# Minibinder edits against a bacterial pyridoxamine 5'-phosphate oxidase family protein

The binder covered a patch of strands, loops and short helices, rich in aromatic residues and histidines, on a bacterial pyridoxamine 5'-phosphate oxidase family protein. Nothing was measured: all structures and outcomes were computed.

Target sequence: MEVTTFSDMQAEFLVRVNQAVYCNMATVDRHNRPRSRVMHPVWEGSTGWVISWPETPKFRHLAHNPQVSLAYLADPYKPVYVDATAEWLTDRAEQMRVWDYYKTVPPPMGFDPEPHYGSIDHHHFGLLRLIPWRIELYTLNGESVIWRQTSG

Starting binder sequence: MRFSDFSPSEQDILRALAHQNLDELLQEDPEEILRSNASDPSFPEEARRVYRRLYREYRKNGLEELVRRFFRQ

Here is the predicted structure of the unmutated complex.
């Protein structure tokens, strides 16, 4: 079943991602090979946030190709698949807003970045924004729900 | 040393490092990254202590065991 509005899937999406916590994020390296790692996105509506280091291999992959695929596989009968564009944000106002937002998200999804970094000005601080263009709530032996961002 | 041997505030720092994929970064050069962060004055003292302890554990047991003990809890 395909829904036209994210709010029609949002409650179930949040239940599944909050229960799973961990996802695998696939990126494409400069040789067009898939690479992956465990991620902990914090979700604000349909937007995913990740505080992470710009020095990681995924930064170099995203500079080459911003497309990512996320898979939440904790429940093999009810996985979540997210296809998204990922962007390292340098906008200071949005960085400050998300820094404060991250503190409001309870563990295990969120964390307070200040004990590690000291301040948002730390040279290893980075912010990744995930903008989904397709989310699938898959249900084995049942009806899956798909949302797509409208082109436009 | 085990994850439970860290203080509660140090455990919070370790969880933050896992969320930020320090283990992915360590695959590239674990010794240089841990040593440099452990002596980087831009980090708070408690974060530097965590890095020093991780560096000591890395030297003793290697990267695979470090990741298993401290990033997969």
């Amino acid at each position: 079943m395909e829904v036209t509005t994210f709010s029609d899937m949002q409650a179930e999406f949040l239940v599944r991602v909050n229960q799973a916590v961990y996802c695998n994020m696939a990126t494409v390296d400069r040789h067009n090979r898939p690479r992956s790692r465990v991620m902990h996105p914090v979700w604000e509506g349909s937007t995913g946030w990740v505080i992470s280091w710009p020095e990681t291999p995924k930064f170099r992959h995203l500079a080459h190709n911003p497309q990512v695929s996320l898979a939440y596989l904790a429940d093999p009968y009810k996985p979540v698949y997210v296809d998204a564009t990922a962007e390292w944000l340098t906008d200071r106002a949005e960085q400050m807003r998300v820094w404060d937002y991250y503190k409001t998200v309870p563990p295990p999804m969120g964390f307070d970045p200040e004990p590690h970094y000291g301040s948002i000005d730390h040279h290893h601080f980075g912010l990744l924004r995930l903008i989904p263009w397709r989310i699938e709530l898959y249900t084995l032996n049942g009806e899956s729900v798909i949302w797509r961002q409208t082109s436009g | 040393m085990r994850f439970s041997d860290f203080s509660p505030s140090e455990q919070d720092i370790l969880r933050a490092l896992a969320h930020q994929n320090l283990d992915e970064l360590l695959q590239e050069d674990p010794e240089e990254i841990l040593r440099s962060n452990a002596s980087d004055p831009s980090f708070p003292e408690e974060a530097r202590r965590v890095y020093r302890r991780l560096y000591r554990e890395y030297r003793k047991n290697g990267l695979e065991e470090l990741v298993r003990r401290f990033f997969r809890q």

The 73-residue binder laid its first helix across this patch, with further contacts from two loops and its third helix. All edits were in the binder, and each variant was compared with the running best, initially the starting design.

## Leu22→Phe and Pro44→Leu

Leu22→Phe with Pro44→Leu was predicted to be strongly deleterious. Leu22 had rested on target Trp53, and Pro44 on target His116, Tyr117 and Gly118. The variant could not be placed reliably, leaving its contacts unknown. Added bulk or the loss of proline's rigidity may have spoiled the fit.

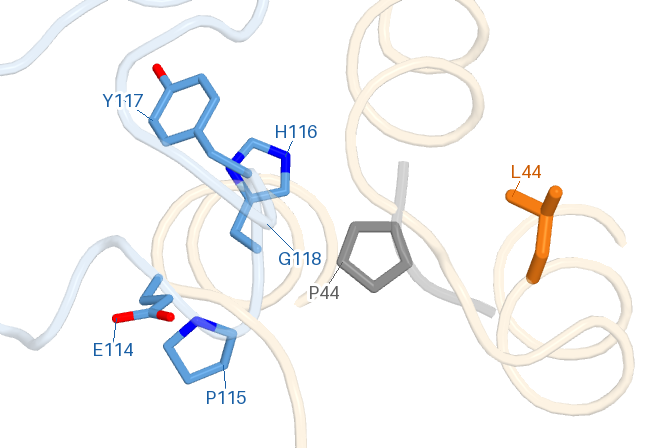
Pro44→Leu near target His116, Tyr117 and Gly118, overlaid on the earlier pose, with the old side chain gray, the new one orange and target residues blue. Here and below, any dashes link polar atoms that lie close in one sampled model; the text counts only contacts that most of the models share.

## Asn21→Trp, Leu25→Arg, Ser42→Pro and Phe43→Ser

Together, Asn21→Trp, Leu25→Arg, Ser42→Pro and Phe43→Ser were expected to reduce affinity sharply. No dependable pose emerged. The edits removed side chains that had hydrogen-bonded to target Val38 and Lys58 (Asn21) and His122 (Ser42). They also replaced hydrophobic groups lying against target Trp53 (Leu25) and three target histidines (Phe43) with polar ones.

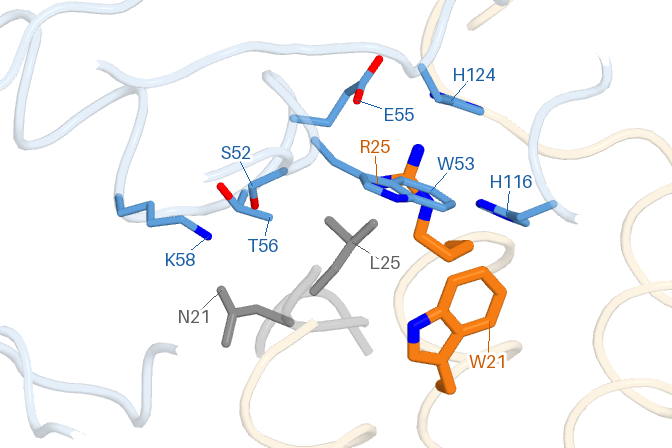
Leu25→Arg and Asn21→Trp near target Trp53, Thr56 and Lys58, overlaid on the earlier pose.

## Ile13→Arg, Gln20→Glu, Leu22→Phe and Glu24→Pro

For Ile13→Arg, Gln20→Glu, Leu22→Phe and Glu24→Pro, the prediction was strongly deleterious, with binding geometry unresolved. Charges replaced Ile13, beside target Pro115, and Gln20, which had nestled among target Ile51, Trp53 and Tyr117. Proline removed Glu24's salt bridges to target Arg37 and Lys58 and may have distorted the helix.

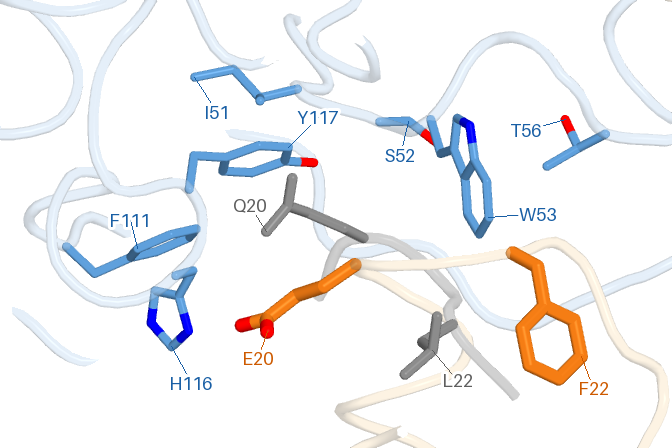
Gln20→Glu and Leu22→Phe with target Ile51, Trp53, His116 and Tyr117.

## Leu22→Phe and Leu25→Phe

Combining Leu22→Phe and Leu25→Phe was expected to reduce affinity greatly. Both leucines had contacted target Trp53, and the model found no convincing arrangement for their replacements. Aromatic rings can stack on tryptophan, but two here may have needed more room than was available.

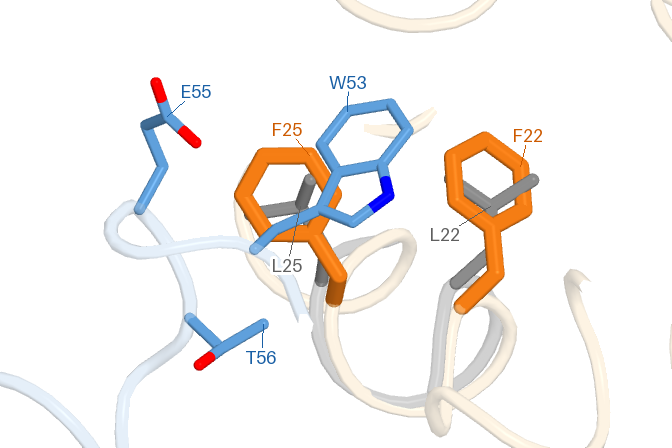
Leu25→Phe and Leu22→Phe near target Trp53, Glu55 and Thr56, overlaid on the earlier pose.

## Pro44→Ser and Tyr51→Phe

Pro44→Ser plus Tyr51→Phe was predicted to be highly deleterious. Both original residues had touched target His116, and Tyr51, in the third helix, had also hydrogen-bonded to it. Phenylalanine lacks that hydroxyl, while serine makes a loop more flexible. Either could explain why the binder's position became uncertain.

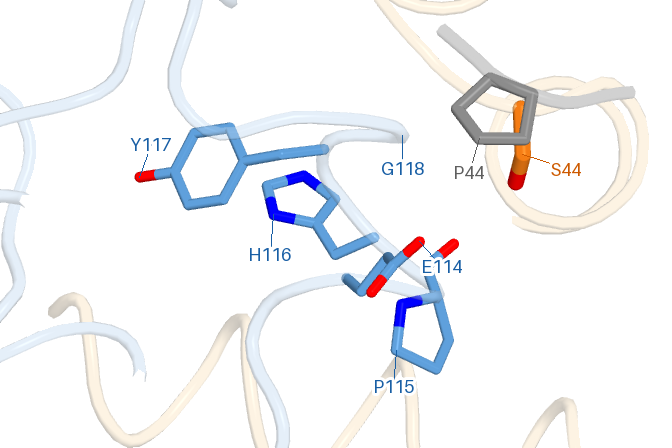
Pro44→Ser near target His116, Tyr117 and Gly118, overlaid on the earlier pose.

## Phe43→Pro and Tyr51→Phe

With Phe43→Pro and Tyr51→Phe, affinity was expected to fall steeply. Phe43 had lain against target His116, His122 and His124, a span that proline's small ring probably could not cover. The Tyr51 hydroxyl was also missing, and no credible complex was obtained.

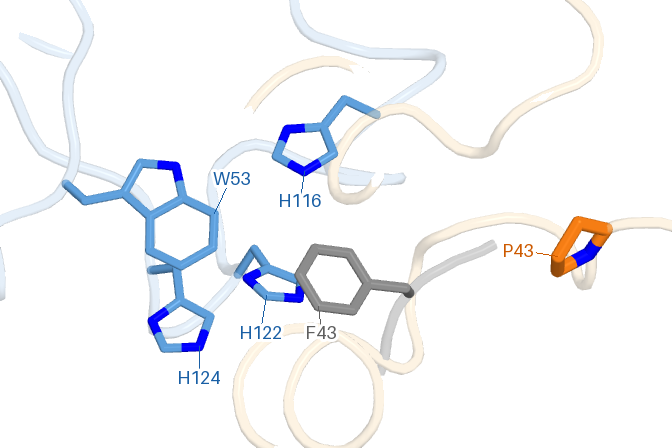
Phe43→Pro near target His116, His122 and His124, overlaid on the earlier pose.

## Asn21→Leu, Phe43→Ile, Tyr51→Leu and Arg72→Lys

The set Asn21→Leu, Phe43→Ile, Tyr51→Leu and Arg72→Lys was predicted to be strongly deleterious and gave no trustworthy pose. Both aromatic rings beside target His116 became aliphatic, suggesting that hydrophobicity alone might not suffice there. Asn21 lost its hydrogen-bonding amide, whereas Arg72 had made no consistent target contact.

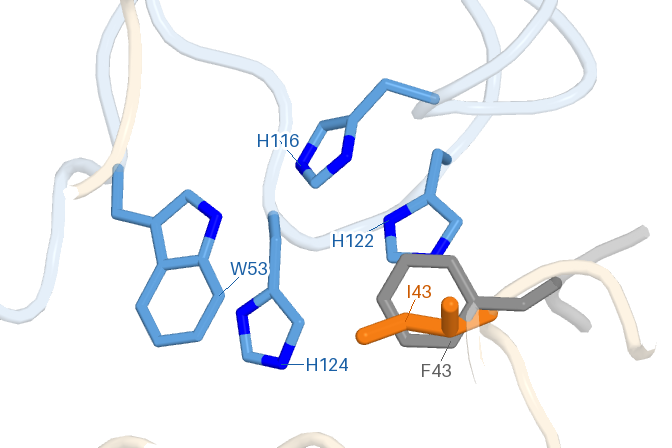
Phe43→Ile with target Trp53, His116, His122 and His124.

## Glu28→Asp, Phe43→Leu, Pro44→Asp and Arg72→Phe

Glu28→Asp, Phe43→Leu, Pro44→Asp and Arg72→Phe were jointly expected to reduce affinity substantially. Aspartate may have been too short to keep Glu28's salt bridge to target Arg60, and the loop lost both rings facing target His116. Without a reliable placement, these explanations remained tentative.

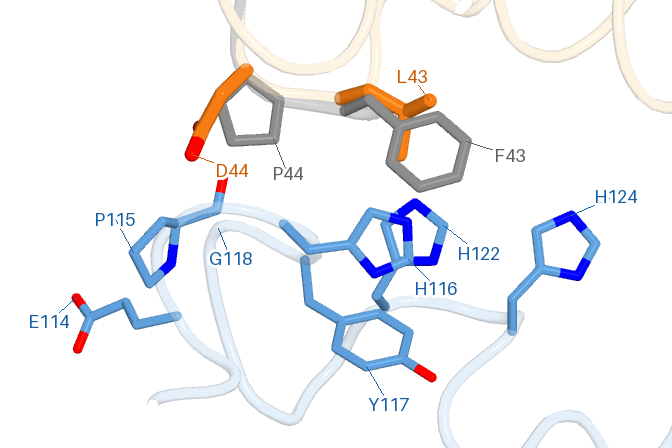
Phe43→Leu and Pro44→Asp near target His116, Gly118, His122 and His124, overlaid on the earlier pose.

## Glu28→Arg and Ser42→Asp

Pairing Glu28→Arg with Ser42→Asp was predicted to be highly deleterious. Charge reversal at position 28 would turn attraction to target Arg60 into repulsion, and aspartate replaced the hydroxyl that had bonded to target His122. The resulting contacts could not be established.

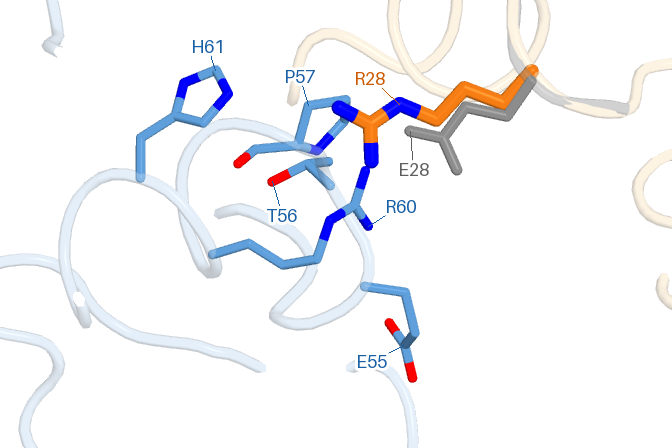
Glu28→Arg near target Pro57, Arg60 and His61, overlaid on the earlier pose.

## Gln20→Ala, Glu24→Leu, Asn37→Leu and Phe43→Tyr

The combination of Gln20→Ala, Glu24→Leu, Asn37→Leu and Phe43→Tyr was predicted to be strongly beneficial, and it became the running best.

The binder shifted on the target. Ala20 gave up glutamine's extensive side-chain contacts, keeping a backbone hydrogen bond to target Ser52. Leu24 traded salt bridges for contact with target Trp53 and Thr56. Leu37, in the second helix, settled against that tryptophan, which asparagine had only grazed. Tyr43 retained all three target histidines and added a hydrogen bond to His124.

Binder Ser9 and Asp12 gained contacts with target Pro115, Phe111 and Asp112. Binder Leu22 and Leu25 left target Trp53, and Asn21 lost its bond to target Val38. A smaller residue 20 may have let the helix reseat, although no edit could be credited individually.

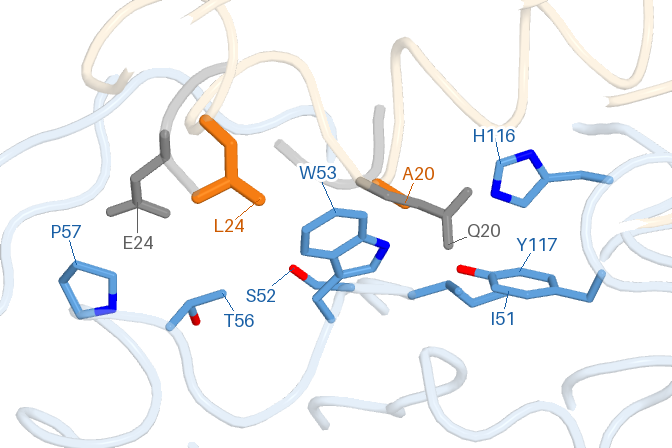
Gln20→Ala and Glu24→Leu with target Ser52, Trp53, Thr56 and Tyr117.

## Ala16→Val, Asp23→Trp, Ile33→Tyr and Ala47→Ile

Introducing Ala16→Val, Asp23→Trp, Ile33→Tyr and Ala47→Ile was expected to reduce affinity sharply, and left the pose undetermined. Every edit added bulk, possibly crowding target Phe111 and His116 at position 16 or target Trp53 at position 33. Tryptophan also removed Asp23's salt bridge to target Lys58.

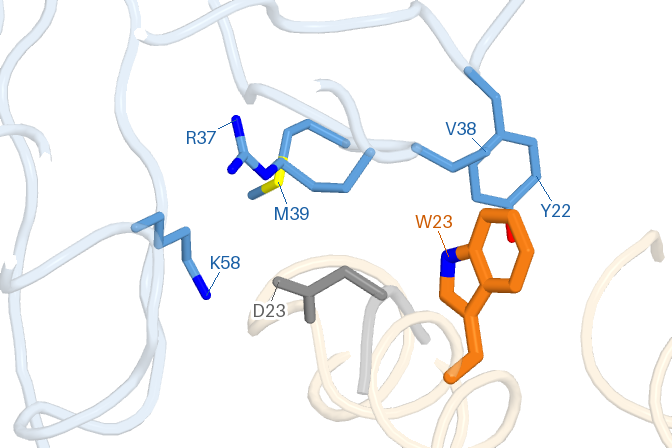
Asp23→Trp near target Arg37, Met39 and Lys58, overlaid on the earlier pose.

## Arg15→Glu, Leu24→Phe, Ala47→Glu and Tyr51→Trp

Arg15→Glu, Leu24→Phe, Ala47→Glu and Tyr51→Trp together were predicted to be strongly deleterious. Arg15 had lain along target Pro107 and Phe111, which the shorter glutamate might cover less well. Larger side chains at 24 and 51 may have fitted poorly against target Trp53 and His116, but no dependable structure was available to show this.

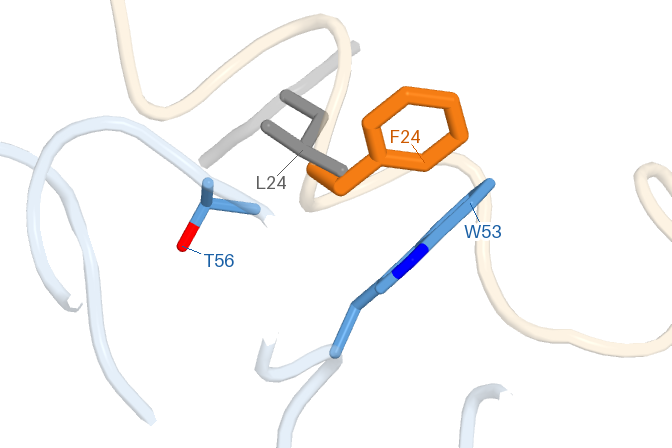
Leu24→Phe with target Trp53 and Thr56.

## Arg15→Glu and Ala20→Gln

Arg15→Glu with Ala20→Gln was expected to reduce affinity greatly. Glu15 kept target Phe111 but lost Pro107. Gln20 regained hydrogen bonds to target His116 and Tyr117, yet binder His19, Asp23 and Leu24 lost contact with target Pro41, Met39 and Trp53, respectively. Glutamine may have gained its own contacts by displacing the surrounding helix, though Glu15 could also have contributed.

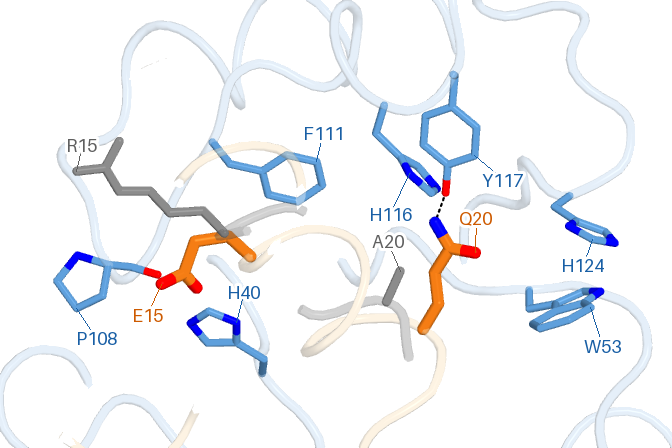
Ala20→Gln and Arg15→Glu with target Trp53, Phe111, His116 and Tyr117.

## Asn21→Asp and Leu24→Met

Asn21→Asp with Leu24→Met was expected to enhance affinity, and both edits were carried into the running best. Both positions had rested on target Trp53; Asp21 now only brushed it and His116, while Met24 kept just target Thr56. Binder Tyr51 gained a hydrogen bond to the target His116 backbone, but binder Asp12 and Ala20 lost hydrogen bonds and Ile33 left the tryptophan. These contacts did not readily explain the gain.

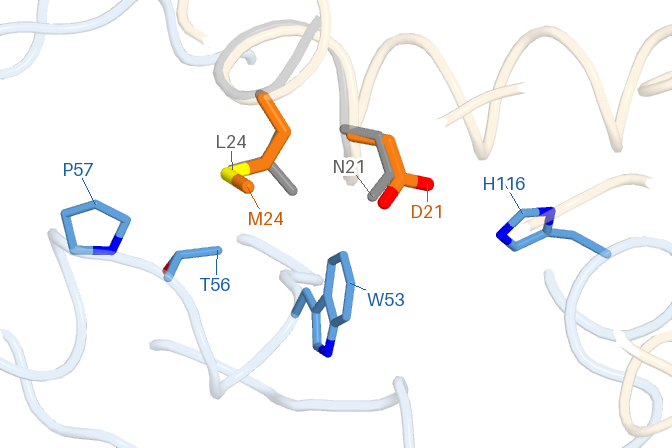
Leu24→Met and Asn21→Asp with target Trp53, Thr56 and His116.

## Ser42→Thr and Pro44→Asp

The prediction for Ser42→Thr and Pro44→Asp was deleterious. Thr42 kept serine's hydrogen bond to target His122 and added further contacts with His122 and His123. Asp44, however, merely skimmed target Gly118, abandoning His116 and Tyr117, and binder Tyr51 lost its bond to the target backbone. Losing proline's packing plausibly outweighed threonine's additions.

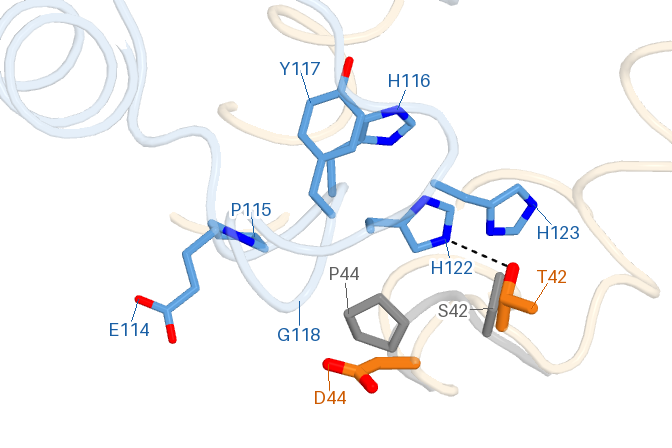
Ser42→Thr and Pro44→Asp with target His116, Gly118, His122 and His123.

## Leu17→Ile and Phe71→Leu

Leu17→Ile with Phe71→Leu was predicted to be essentially neutral and was not retained. Ile17 made weaker contact with target His116. Position 71 kept its hydrogen bond to target Tyr22, as expected for a bond made through the backbone. Binder Tyr51 lost its bond to the target backbone, perhaps offset by binder Asp12 bonding to target Asp112 and binder Arg72 reaching target Tyr22.

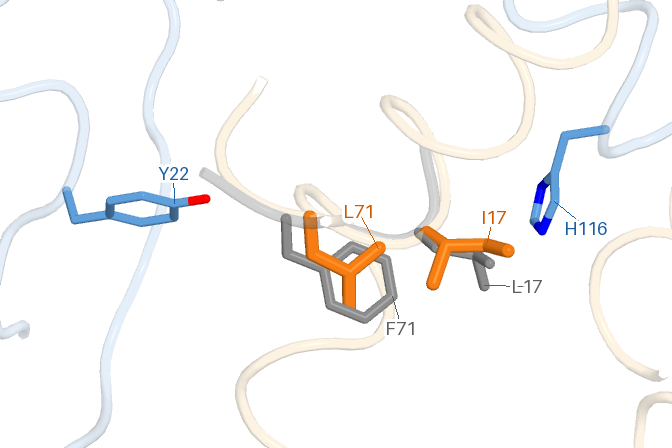
Phe71→Leu and Leu17→Ile with target Tyr22 and His116.

## Ile13→Leu, Ala18→Ser, Ala20→Glu and Pro44→Leu

Under Ile13→Leu, Ala18→Ser, Ala20→Glu and Pro44→Leu, affinity was expected to drop sharply, and the binder had no well-defined position. Ala20 had sat against target Ile51, a nonpolar neighbor probably ill-suited to a larger, charged group. Pro44 was again lost. The edits beside target Pro115 (position 13) and Tyr22 (position 18) were chemically milder.

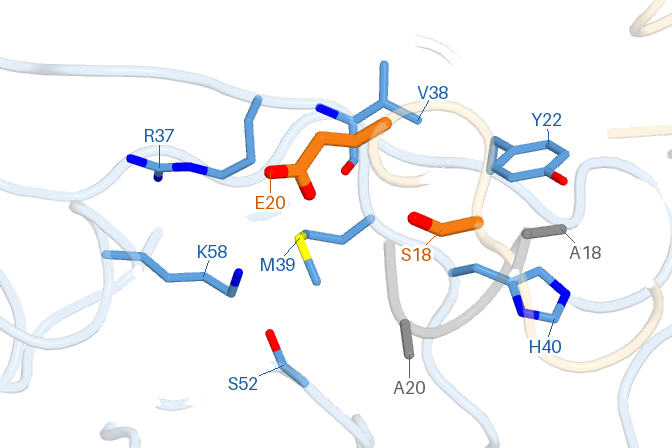
Ala20→Glu and Ala18→Ser near target Tyr22, His40 and Ser52, overlaid on the earlier pose.

## Leu17→Ile, Ala20→Gln, Asp21→Asn and Gln27→Glu

Leu17→Ile, Ala20→Gln, Asp21→Asn and Gln27→Glu were collectively predicted to be highly deleterious, yielding no reliable complex. Ile17 and Asn21 had each been tolerated earlier, which directed suspicion elsewhere. Glutamine may have crowded position 20, and glutamate lacks the amide with which Gln27 had bonded to the target Ser36 backbone.

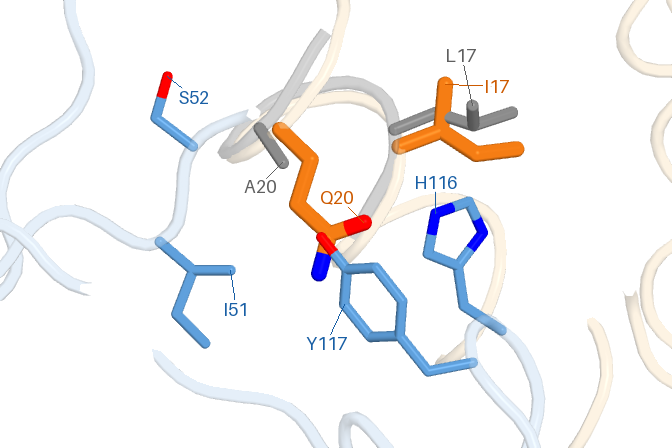
Ala20→Gln and Leu17→Ile near target Ile51, His116 and Tyr117, overlaid on the earlier pose.

## Asp12→Asn and Ala20→His

Asp12→Asn with Ala20→His was expected to reduce affinity greatly. Asparagine should have relieved the repulsion between binder Asp12 and target Asp112, yet the variant could not be positioned with confidence. The histidine ring beside target Ile51 was the likelier cause, consistent with the other enlargements of Ala20.

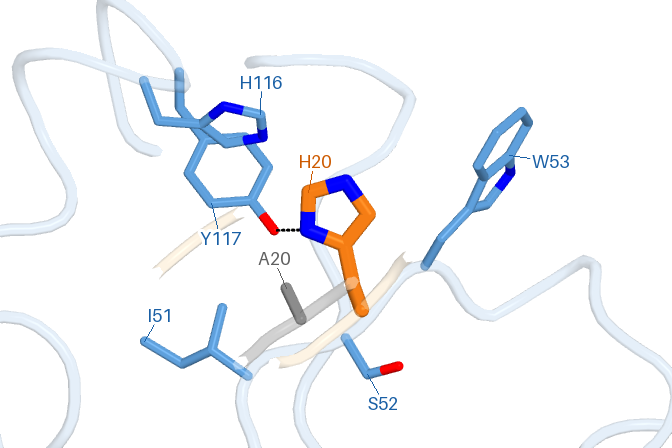
Ala20→His with target Ile51, Ser52, Trp53 and Tyr117.

## Final design

The best design overall carried Gln20→Ala, Asn21→Asp, Glu24→Met (by way of leucine), Asn37→Leu and Phe43→Tyr. It was expected to enhance affinity greatly over the starting design, and its interface was modelled with confidence.

Final binder sequence: MRFSDFSPSEQDILRALAHADLDMLLQEDPEEILRSLASDPSYPEEARRVYRRLYREYRKNGLEELVRRFFRQ

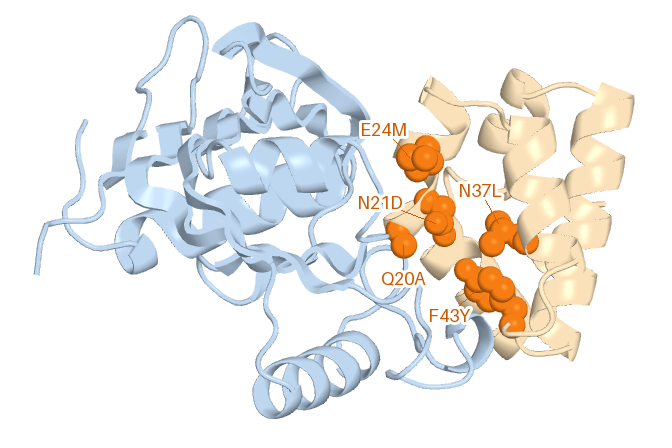
The final complex, with the target pale blue, the binder pale orange and side chains that differ from the start as orange spheres.

## What the predictions favored on this target

Because edits always came in groups, preferences at individual positions were inferences.

Along the first helix, the predictions favored a small residue at 20, against target Ile51. Binder Ile13, Ala16 and Leu17 provided nonpolar cover for target His116, and Arg15 lay on target Pro107 and Phe111. Binder His19, never edited, hydrogen-bonded to target His40, Ile51 and Tyr102. Farther along, the favored design paired an acid at 23 with target Lys58, flexible methionine at 24 with target Thr56, and an amide at 27 with the target Ser36 backbone. It also had aspartate at 21, for unclear reasons.

At the target's histidine cluster, the predictions favored a hydroxyl at binder position 42, proline at 44, and tyrosines at 43 and 51, whose rings could pack while their hydroxyls formed hydrogen bonds.

The changes to avoid, on these predictions, were enlarging Ala20, replacing Pro44 or Tyr51, removing the aromatic ring at 43, and placing phenylalanine at 22, 24 or 25. Additional contacts at one residue did not ensure a predicted gain when its neighbors lost theirs.